Engineer: The target is a copper chaperone from Chloroflexota: MSEKRYMVPNISCGHCVATIEREVGAVAGVERVTADAESRWVTVACENESCFAEVERVLREIGYPPES

The starting minibinder is: SRRRAELERRRRAVLARFASYADRAMQALRRGERDLAREYMRQAIDVVAGAAGDPQLMRILLRHLAILGEDFRDDGEIQEAIREVLAEAYLHNQ

Here is the predicted structure of the unmutated complex.
Amino acid sequence: MSEKRYMVPNISCGHCVATIEREVGAVAGVERVTADAESRWVTVACENESCFAEVERVLREIGYPPES
Amino acid sequence: SRRRAELERRRRAVLARFASYADRAMQALRRGERDLAREYMRQAIDVVAGAAGDPQLMRILLRHLAILGEDFRDDGEIQEAIREVLAEAYLHNQ
């Protein structure tokens, strides 16, 4: 299991968190996703490293691009 | 560039405004306050309608609206309002 944390400046409230957790959680290989509106961190746990490219793509597609 | 940075700030603000109305709509719905939930949902839909001139922003907002609309699937007036916004979006993105 691999874990990565993303700073996502666009998170502002509960709807943002719910959308991120739903959409990122649906990516194949994602075992856990936690988004926090106060810190604006998104933590993603995957089976292995192969999921993170798709996670990052999904975050951009839903309007929550991670900082590089 | 200053124009690109300004556009990104505007998009971020619009998405945040939509998300605020969506969150309030869901909170009202969970409390059984259906009339209030409908009013906030109407405001969220209006934010999406106002983004018609920005295809990238509209695409993002329509995805969010689809997710939010699932919780209002039994509300015919809200579903009709969503369909109207979708129709307008197709006209602008052709």

Analyst: All structures and binding effects here come from computation, not measurement.

Engineer: In the first helix, binder Arg12 rests against target Asn10. What would you expect R12Y to do to binding?

Analyst: Probably nothing, so the starting design remains the incumbent. Tyrosine keeps the Asn10 contact and also reaches target Gly63 and Pro65. A positive charge seems dispensable here, and the extra contact brings no evident gain.

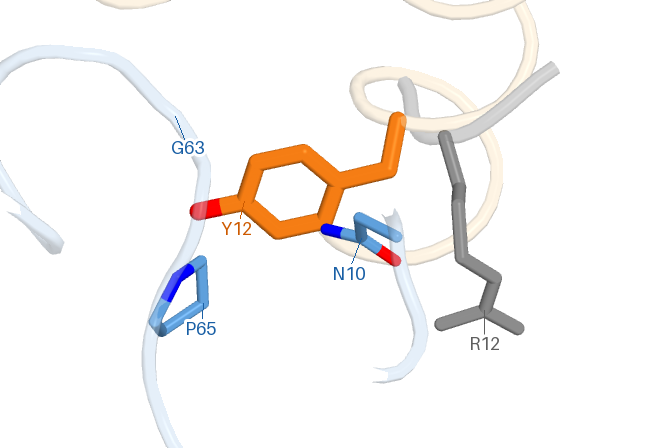
R12Y beside target Asn10, Gly63 and Pro65, with the old side chain gray, the new one orange and target residues blue. Here and below, any dashes link polar atoms that lie close in one sampled model; the text counts only contacts that most of the models share.

Engineer: Binder Asp23, on the same helix, touches target Cys13. What's the verdict on D23S?

Analyst: Unfavorable: weaker predicted binding, so we keep aspartate. The variant has no reliable bound position. Target Cys13 lies just before a helix begins, where exposed backbone NH groups often welcome a carboxylate, and a short, neutral serine may be a poor substitute.

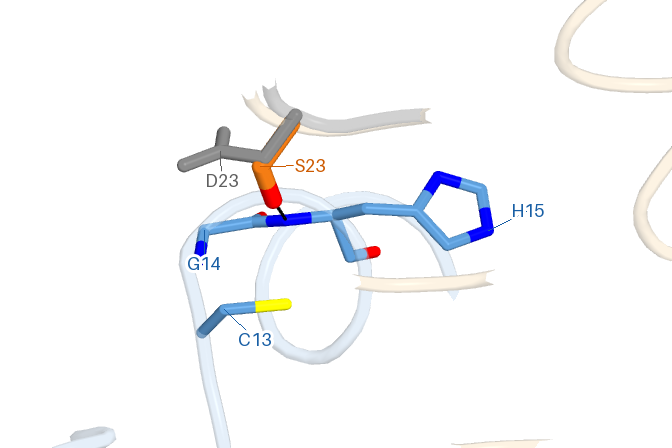
D23S near target Cys13, Gly14 and His15.

Engineer: Binder Ala19 touches target His15. In the third helix, binder Arg63 forms salt bridges with target Glu23 and Glu61 and leans on Ile62. What happens to affinity with A19T and R63Y together?

Analyst: Predicted affinity falls sharply, and both are dropped. How the pair would dock is uncertain. Tyrosine cannot make those salt bridges, and threonine may crowd target His15, but either edit or both could be responsible.

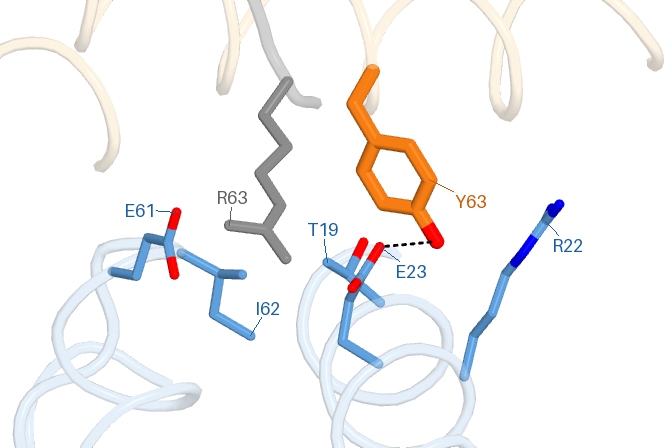
R63Y with target Thr19, Arg22, Glu23, Glu61 and Ile62.

Engineer: What do you expect from A19P alone, at that same contact with target His15?

Analyst: Probably much weaker binding, so alanine stays. No convincing complex emerges. Proline lacks the backbone NH that a helix needs, and it may distort the first helix where it meets the target.

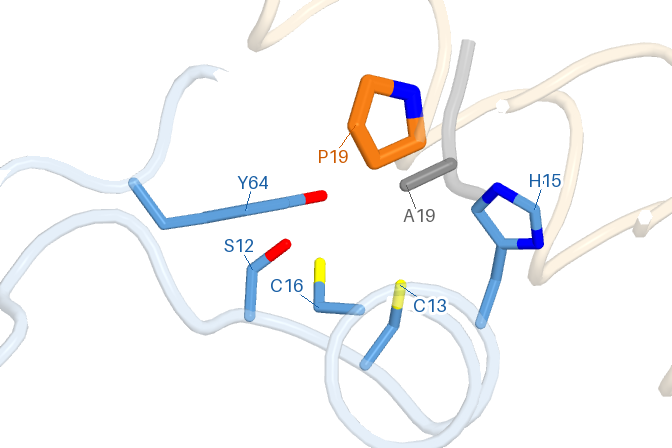
A19P among target Ser12, Cys13, His15, Cys16 and Tyr64.

Engineer: Back to binder Asp23, against target Cys13. How does D23H fare?

Analyst: Unfavorably: far weaker predicted binding, with no dependable pose, and the incumbent stands. Both a smaller and a larger replacement lose ground, which suggests that the carboxylate itself matters. Histidine's bulk may add to the cost.

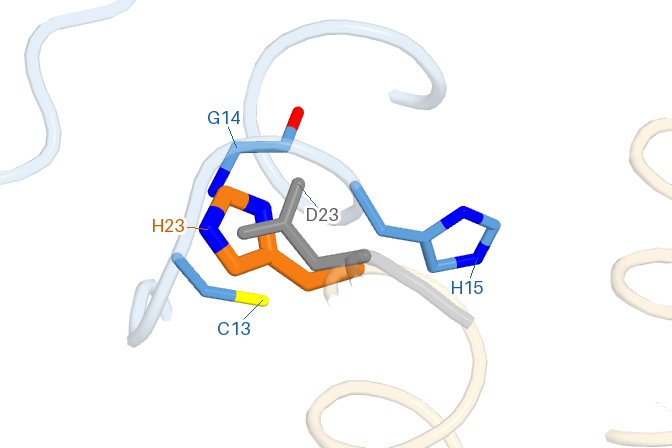
D23H near target Cys13, Gly14 and His15.

Engineer: Binder Ala22 also lies against target His15. What happens to affinity with A22F?

Analyst: It is predicted to fall, so the edit is discarded. The binder's placement becomes uncertain. Where a methyl group already reaches the target, there may be no room for a phenyl ring.

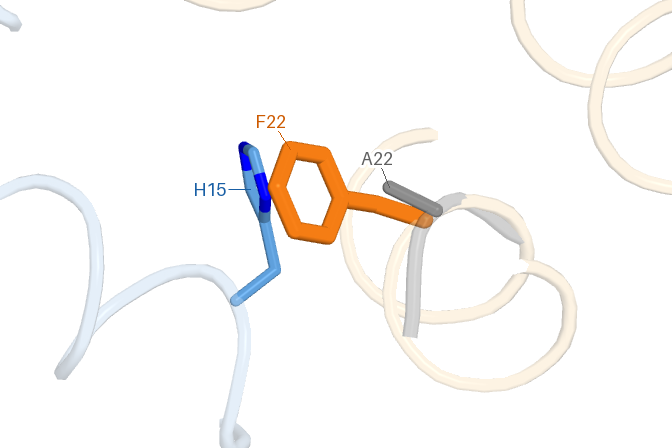
A22F beside target His15, with the variant laid onto the earlier design's pose.

Engineer: Binder His64 hydrogen-bonds to target His15 and the Ile62 backbone, and touches Thr19 and Tyr64. Binder Ala87, in the fourth helix, has no lasting target contact. What would you expect from H64N with A87I?

Analyst: Probably stronger binding, and this becomes the incumbent. Asn64 keeps only the bond to the target's Ile62 backbone, and Ile87 makes no steady contact. Binder Asp23 now touches target His15, while binder Phe18 leaves it. At target Arg22, binder Asp71 takes over the salt bridge from Glu70, and binder Ile67 loses contact. The smaller asparagine may let the binder settle differently, though this step cannot separate the two edits.

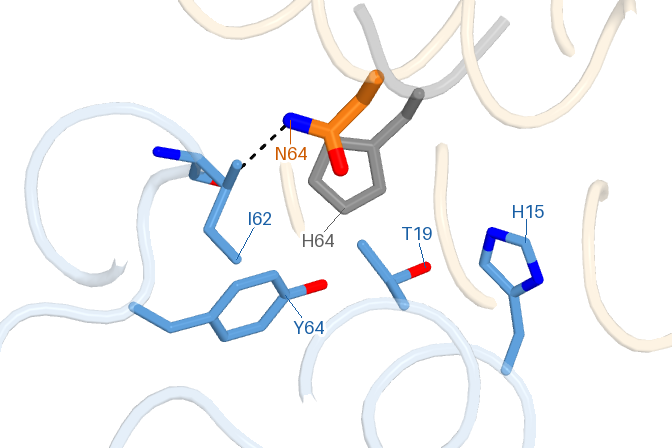
H64N with target His15, Thr19, Ile62 and Tyr64.

Engineer: Binder Ile60 sits against target Gly63. What's the verdict on I60Q?

Analyst: Unfavorable: much weaker predicted binding, so isoleucine remains. The docking is no longer well defined. Glycine leaves the target's backbone exposed, and a compact hydrophobic side chain plausibly covers it better than a flexible, polar one.

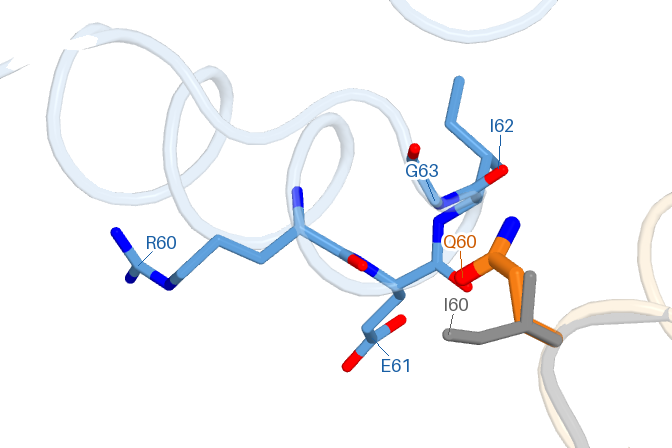
I60Q near target Arg60, Glu61, Ile62 and Gly63, with the variant laid onto the earlier design's pose.

Engineer: Binder Asn64 bonds to the target's Ile62 backbone. What happens to affinity with N64H, leaving Ile87 in place?

Analyst: Predicted affinity falls, and we keep asparagine. Histidine holds that bond and regains target His15, Thr19 and Tyr64. Among other shifts, binder Asp23 trades its packing on target His15 for a bond to the Gly14 backbone, and binder Asp71 loses target Arg22. This step isolates position 64 and shows that asparagine contributes despite touching less, perhaps through a better fit.

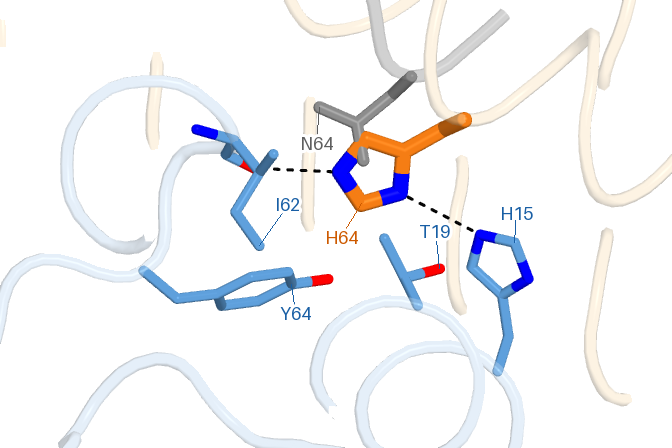
N64H with target His15, Thr19, Ile62 and Tyr64.

Engineer: Binder Val14, in the first helix, has no consistent contact with the target. What would you expect V14A to do?

Analyst: Probably strengthen binding, and it joins the incumbent. Alanine makes no steady contact either, so the interface doesn't explain the gain. It does favor helices more than valine, which could steady this part of the binder.

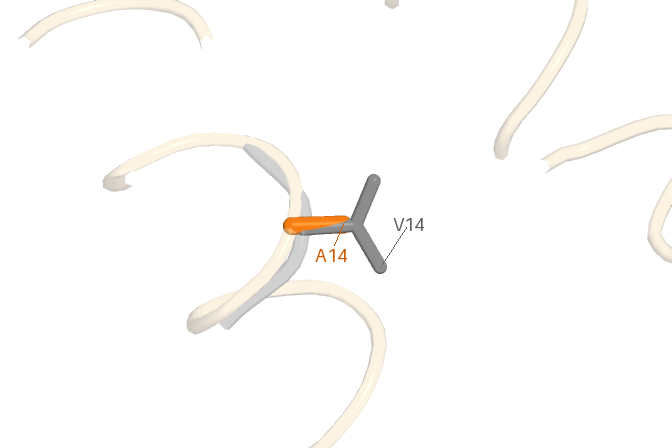
V14A, with no target residue close enough to be drawn.

Engineer: Binder Arg12 now hydrogen-bonds to target Asn10 as well as resting on it. What's the verdict on R12E?

Analyst: Unfavorable: far weaker predicted binding and no trustworthy pose, so arginine stays. Since tyrosine is tolerated in the earlier step, losing the positive charge is unlikely to be the whole reason. A negative charge may be unwelcome against this glutamate-rich target, or glutamate may cover its Asn10 poorly.

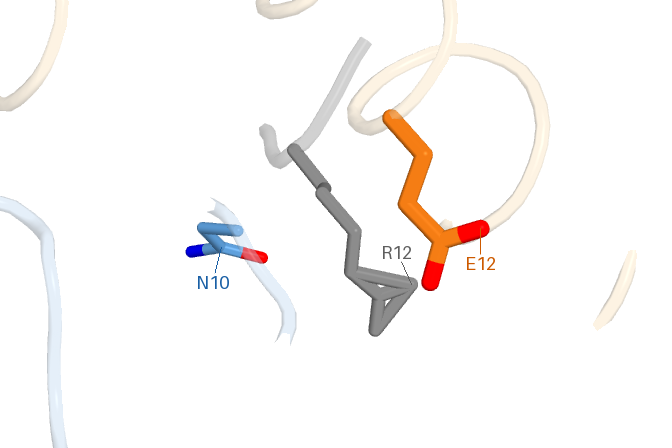
R12E beside target Asn10.

Engineer: Binder Leu68, in the third helix, only grazes target His15. What happens to affinity with L68R?

Analyst: Predicted affinity drops steeply, and the incumbent is unchanged. The variant finds no clear seat on the target. A long, charged side chain may be hard to accommodate beside target His15, however marginal the leucine looks.

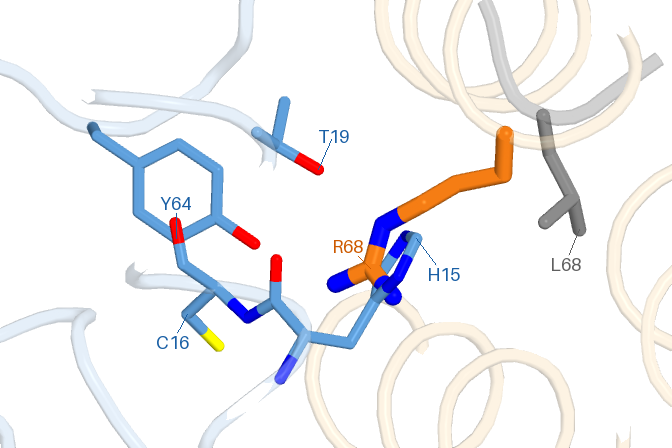
L68R near target His15, Cys16, Thr19 and Tyr64, with the variant laid onto the earlier design's pose.

Engineer: What would you expect from I60M, where binder Ile60 meets target Gly63?

Analyst: Probably much weaker binding, so it isn't kept. Methionine touches target Ile62 as well as Gly63, and binder Ile67 regains target Arg22. However, binder Asp23 loses both its packing on target His15 and a bond to that residue's backbone. Methionine and glutamine are both longer and more flexible than isoleucine, so shape seems to matter beyond hydrophobicity.

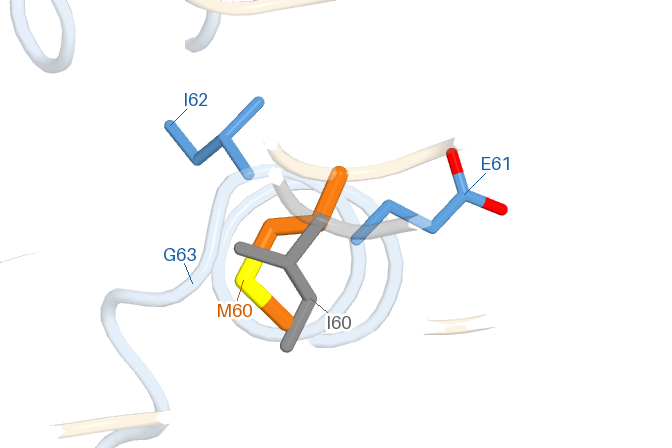
I60M with target Glu61, Ile62 and Gly63.

Engineer: Binder Leu15, in the first helix, nestles against target Gly63 and Tyr64. What's the verdict on L15G?

Analyst: Unfavorable: far weaker predicted binding, and leucine is retained. The complex cannot be placed with confidence. Glycine removes the side chain covering that patch and tends to loosen helices, and both effects could contribute.

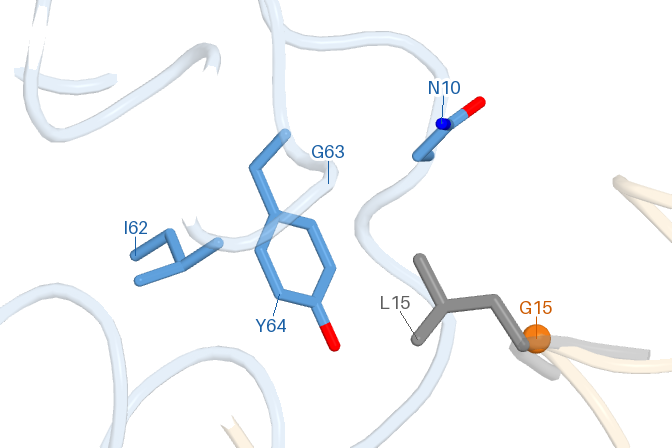
L15G near target Asn10, Ile62, Gly63 and Tyr64.

Engineer: What happens to affinity if binder Leu68, with its faint contact to target His15, gets L68P?

Analyst: Predicted affinity rises greatly, making this the incumbent. Pro68 packs against target His15, as binder Phe18 and Ala19 now do too. Binder Asp23 gives up packing on that histidine and gains a bond to the target's Gly14 backbone. Binder Arg12 loses its hydrogen bond to target Asn10, and binder Ile67 leaves target Glu23. Proline's compact ring may fit where arginine cannot, or reshape the helix so that the binder closes around target His15.

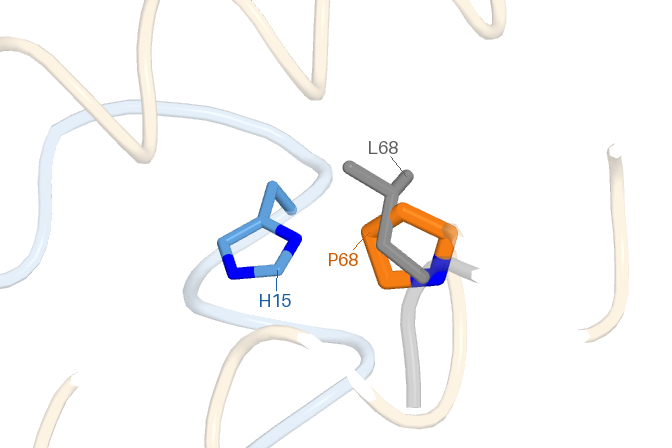
L68P beside target His15, with the old binder laid onto the new pose.

Engineer: Binder Asn64 now hydrogen-bonds to target His15, Tyr64 and the Ile62 backbone, and also packs against that tyrosine. What would you expect from N64H in this setting?

Analyst: Probably weaker binding, so asparagine stays. Histidine still bonds to target His15 and the Ile62 backbone and touches Thr19 and Tyr64. It loses the bond to target Tyr64, along with one made by its own backbone to His15. The smaller amide appears to suit this polar site better.

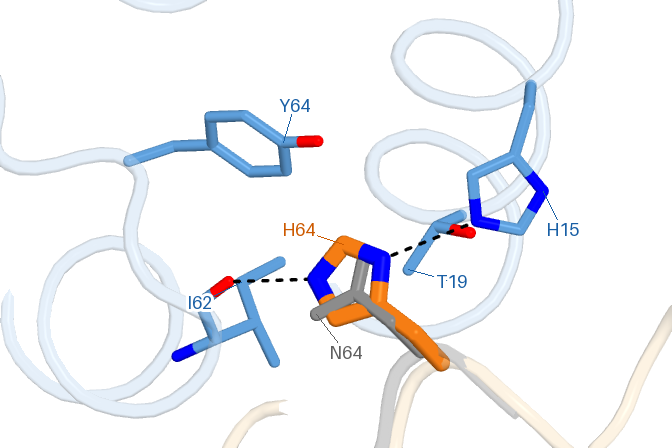
N64H in the Pro68 binder, with target His15, Thr19, Ile62 and Tyr64.

Engineer: Which design comes out best overall?

Analyst: The one carrying V14A, H64N, L68P and A87I. It has a confidently modelled interface and is predicted to bind far better than the start: SRRRAELERRRRAALARFASYADRAMQALRRGERDLAREYMRQAIDVVAGAAGDPQLMRILLRNLAIPGEDFRDDGEIQEAIREVLIEAYLHNQ

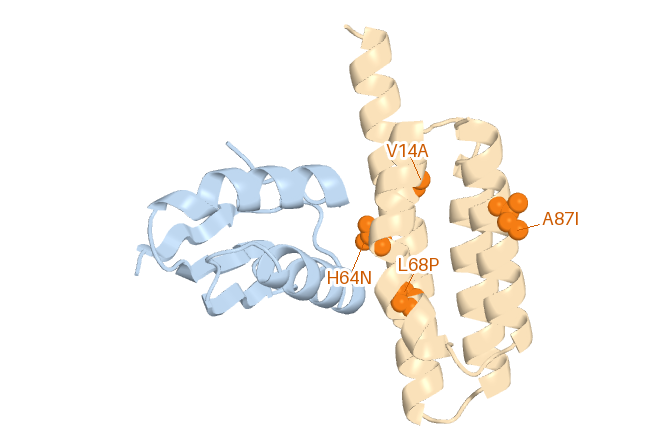
The whole final complex, with the target pale blue, the binder pale orange and side chains that differ from the start as orange spheres.

Engineer: So what does this target want from a binder?

Analyst: The predictions favor a close fit around target His15, made by binder Phe18, Ala19, Ala22, Met26 and Pro68, with small side chains at 19 and 22 and proline at 68. They favor aspartate at binder position 23, bonding to the target's Gly14 and His15 backbone, and asparagine at 64, linking target His15, Ile62 and Tyr64. Hydrophobic binder Leu15 and Ile60 cover the region around target Gly63.

In the final model, binder Arg63 pairs with target Glu23 and Glu61, binder Glu70 pairs with target Arg22, and binder Ile67 rests on target Ala18 and Arg22, though no step tests these individually. Away from the interface, alanine is preferred to valine at binder position 14, while Ile87's own contribution is unknown.

On the binder, the predictions argue against glutamate at 12, glycine at 15, proline at 19, a bulky ring at 22, serine or histidine at 23, long flexible side chains at 60, histidine at 64 and arginine at 68. Extra contacts alone do not promise better predicted binding.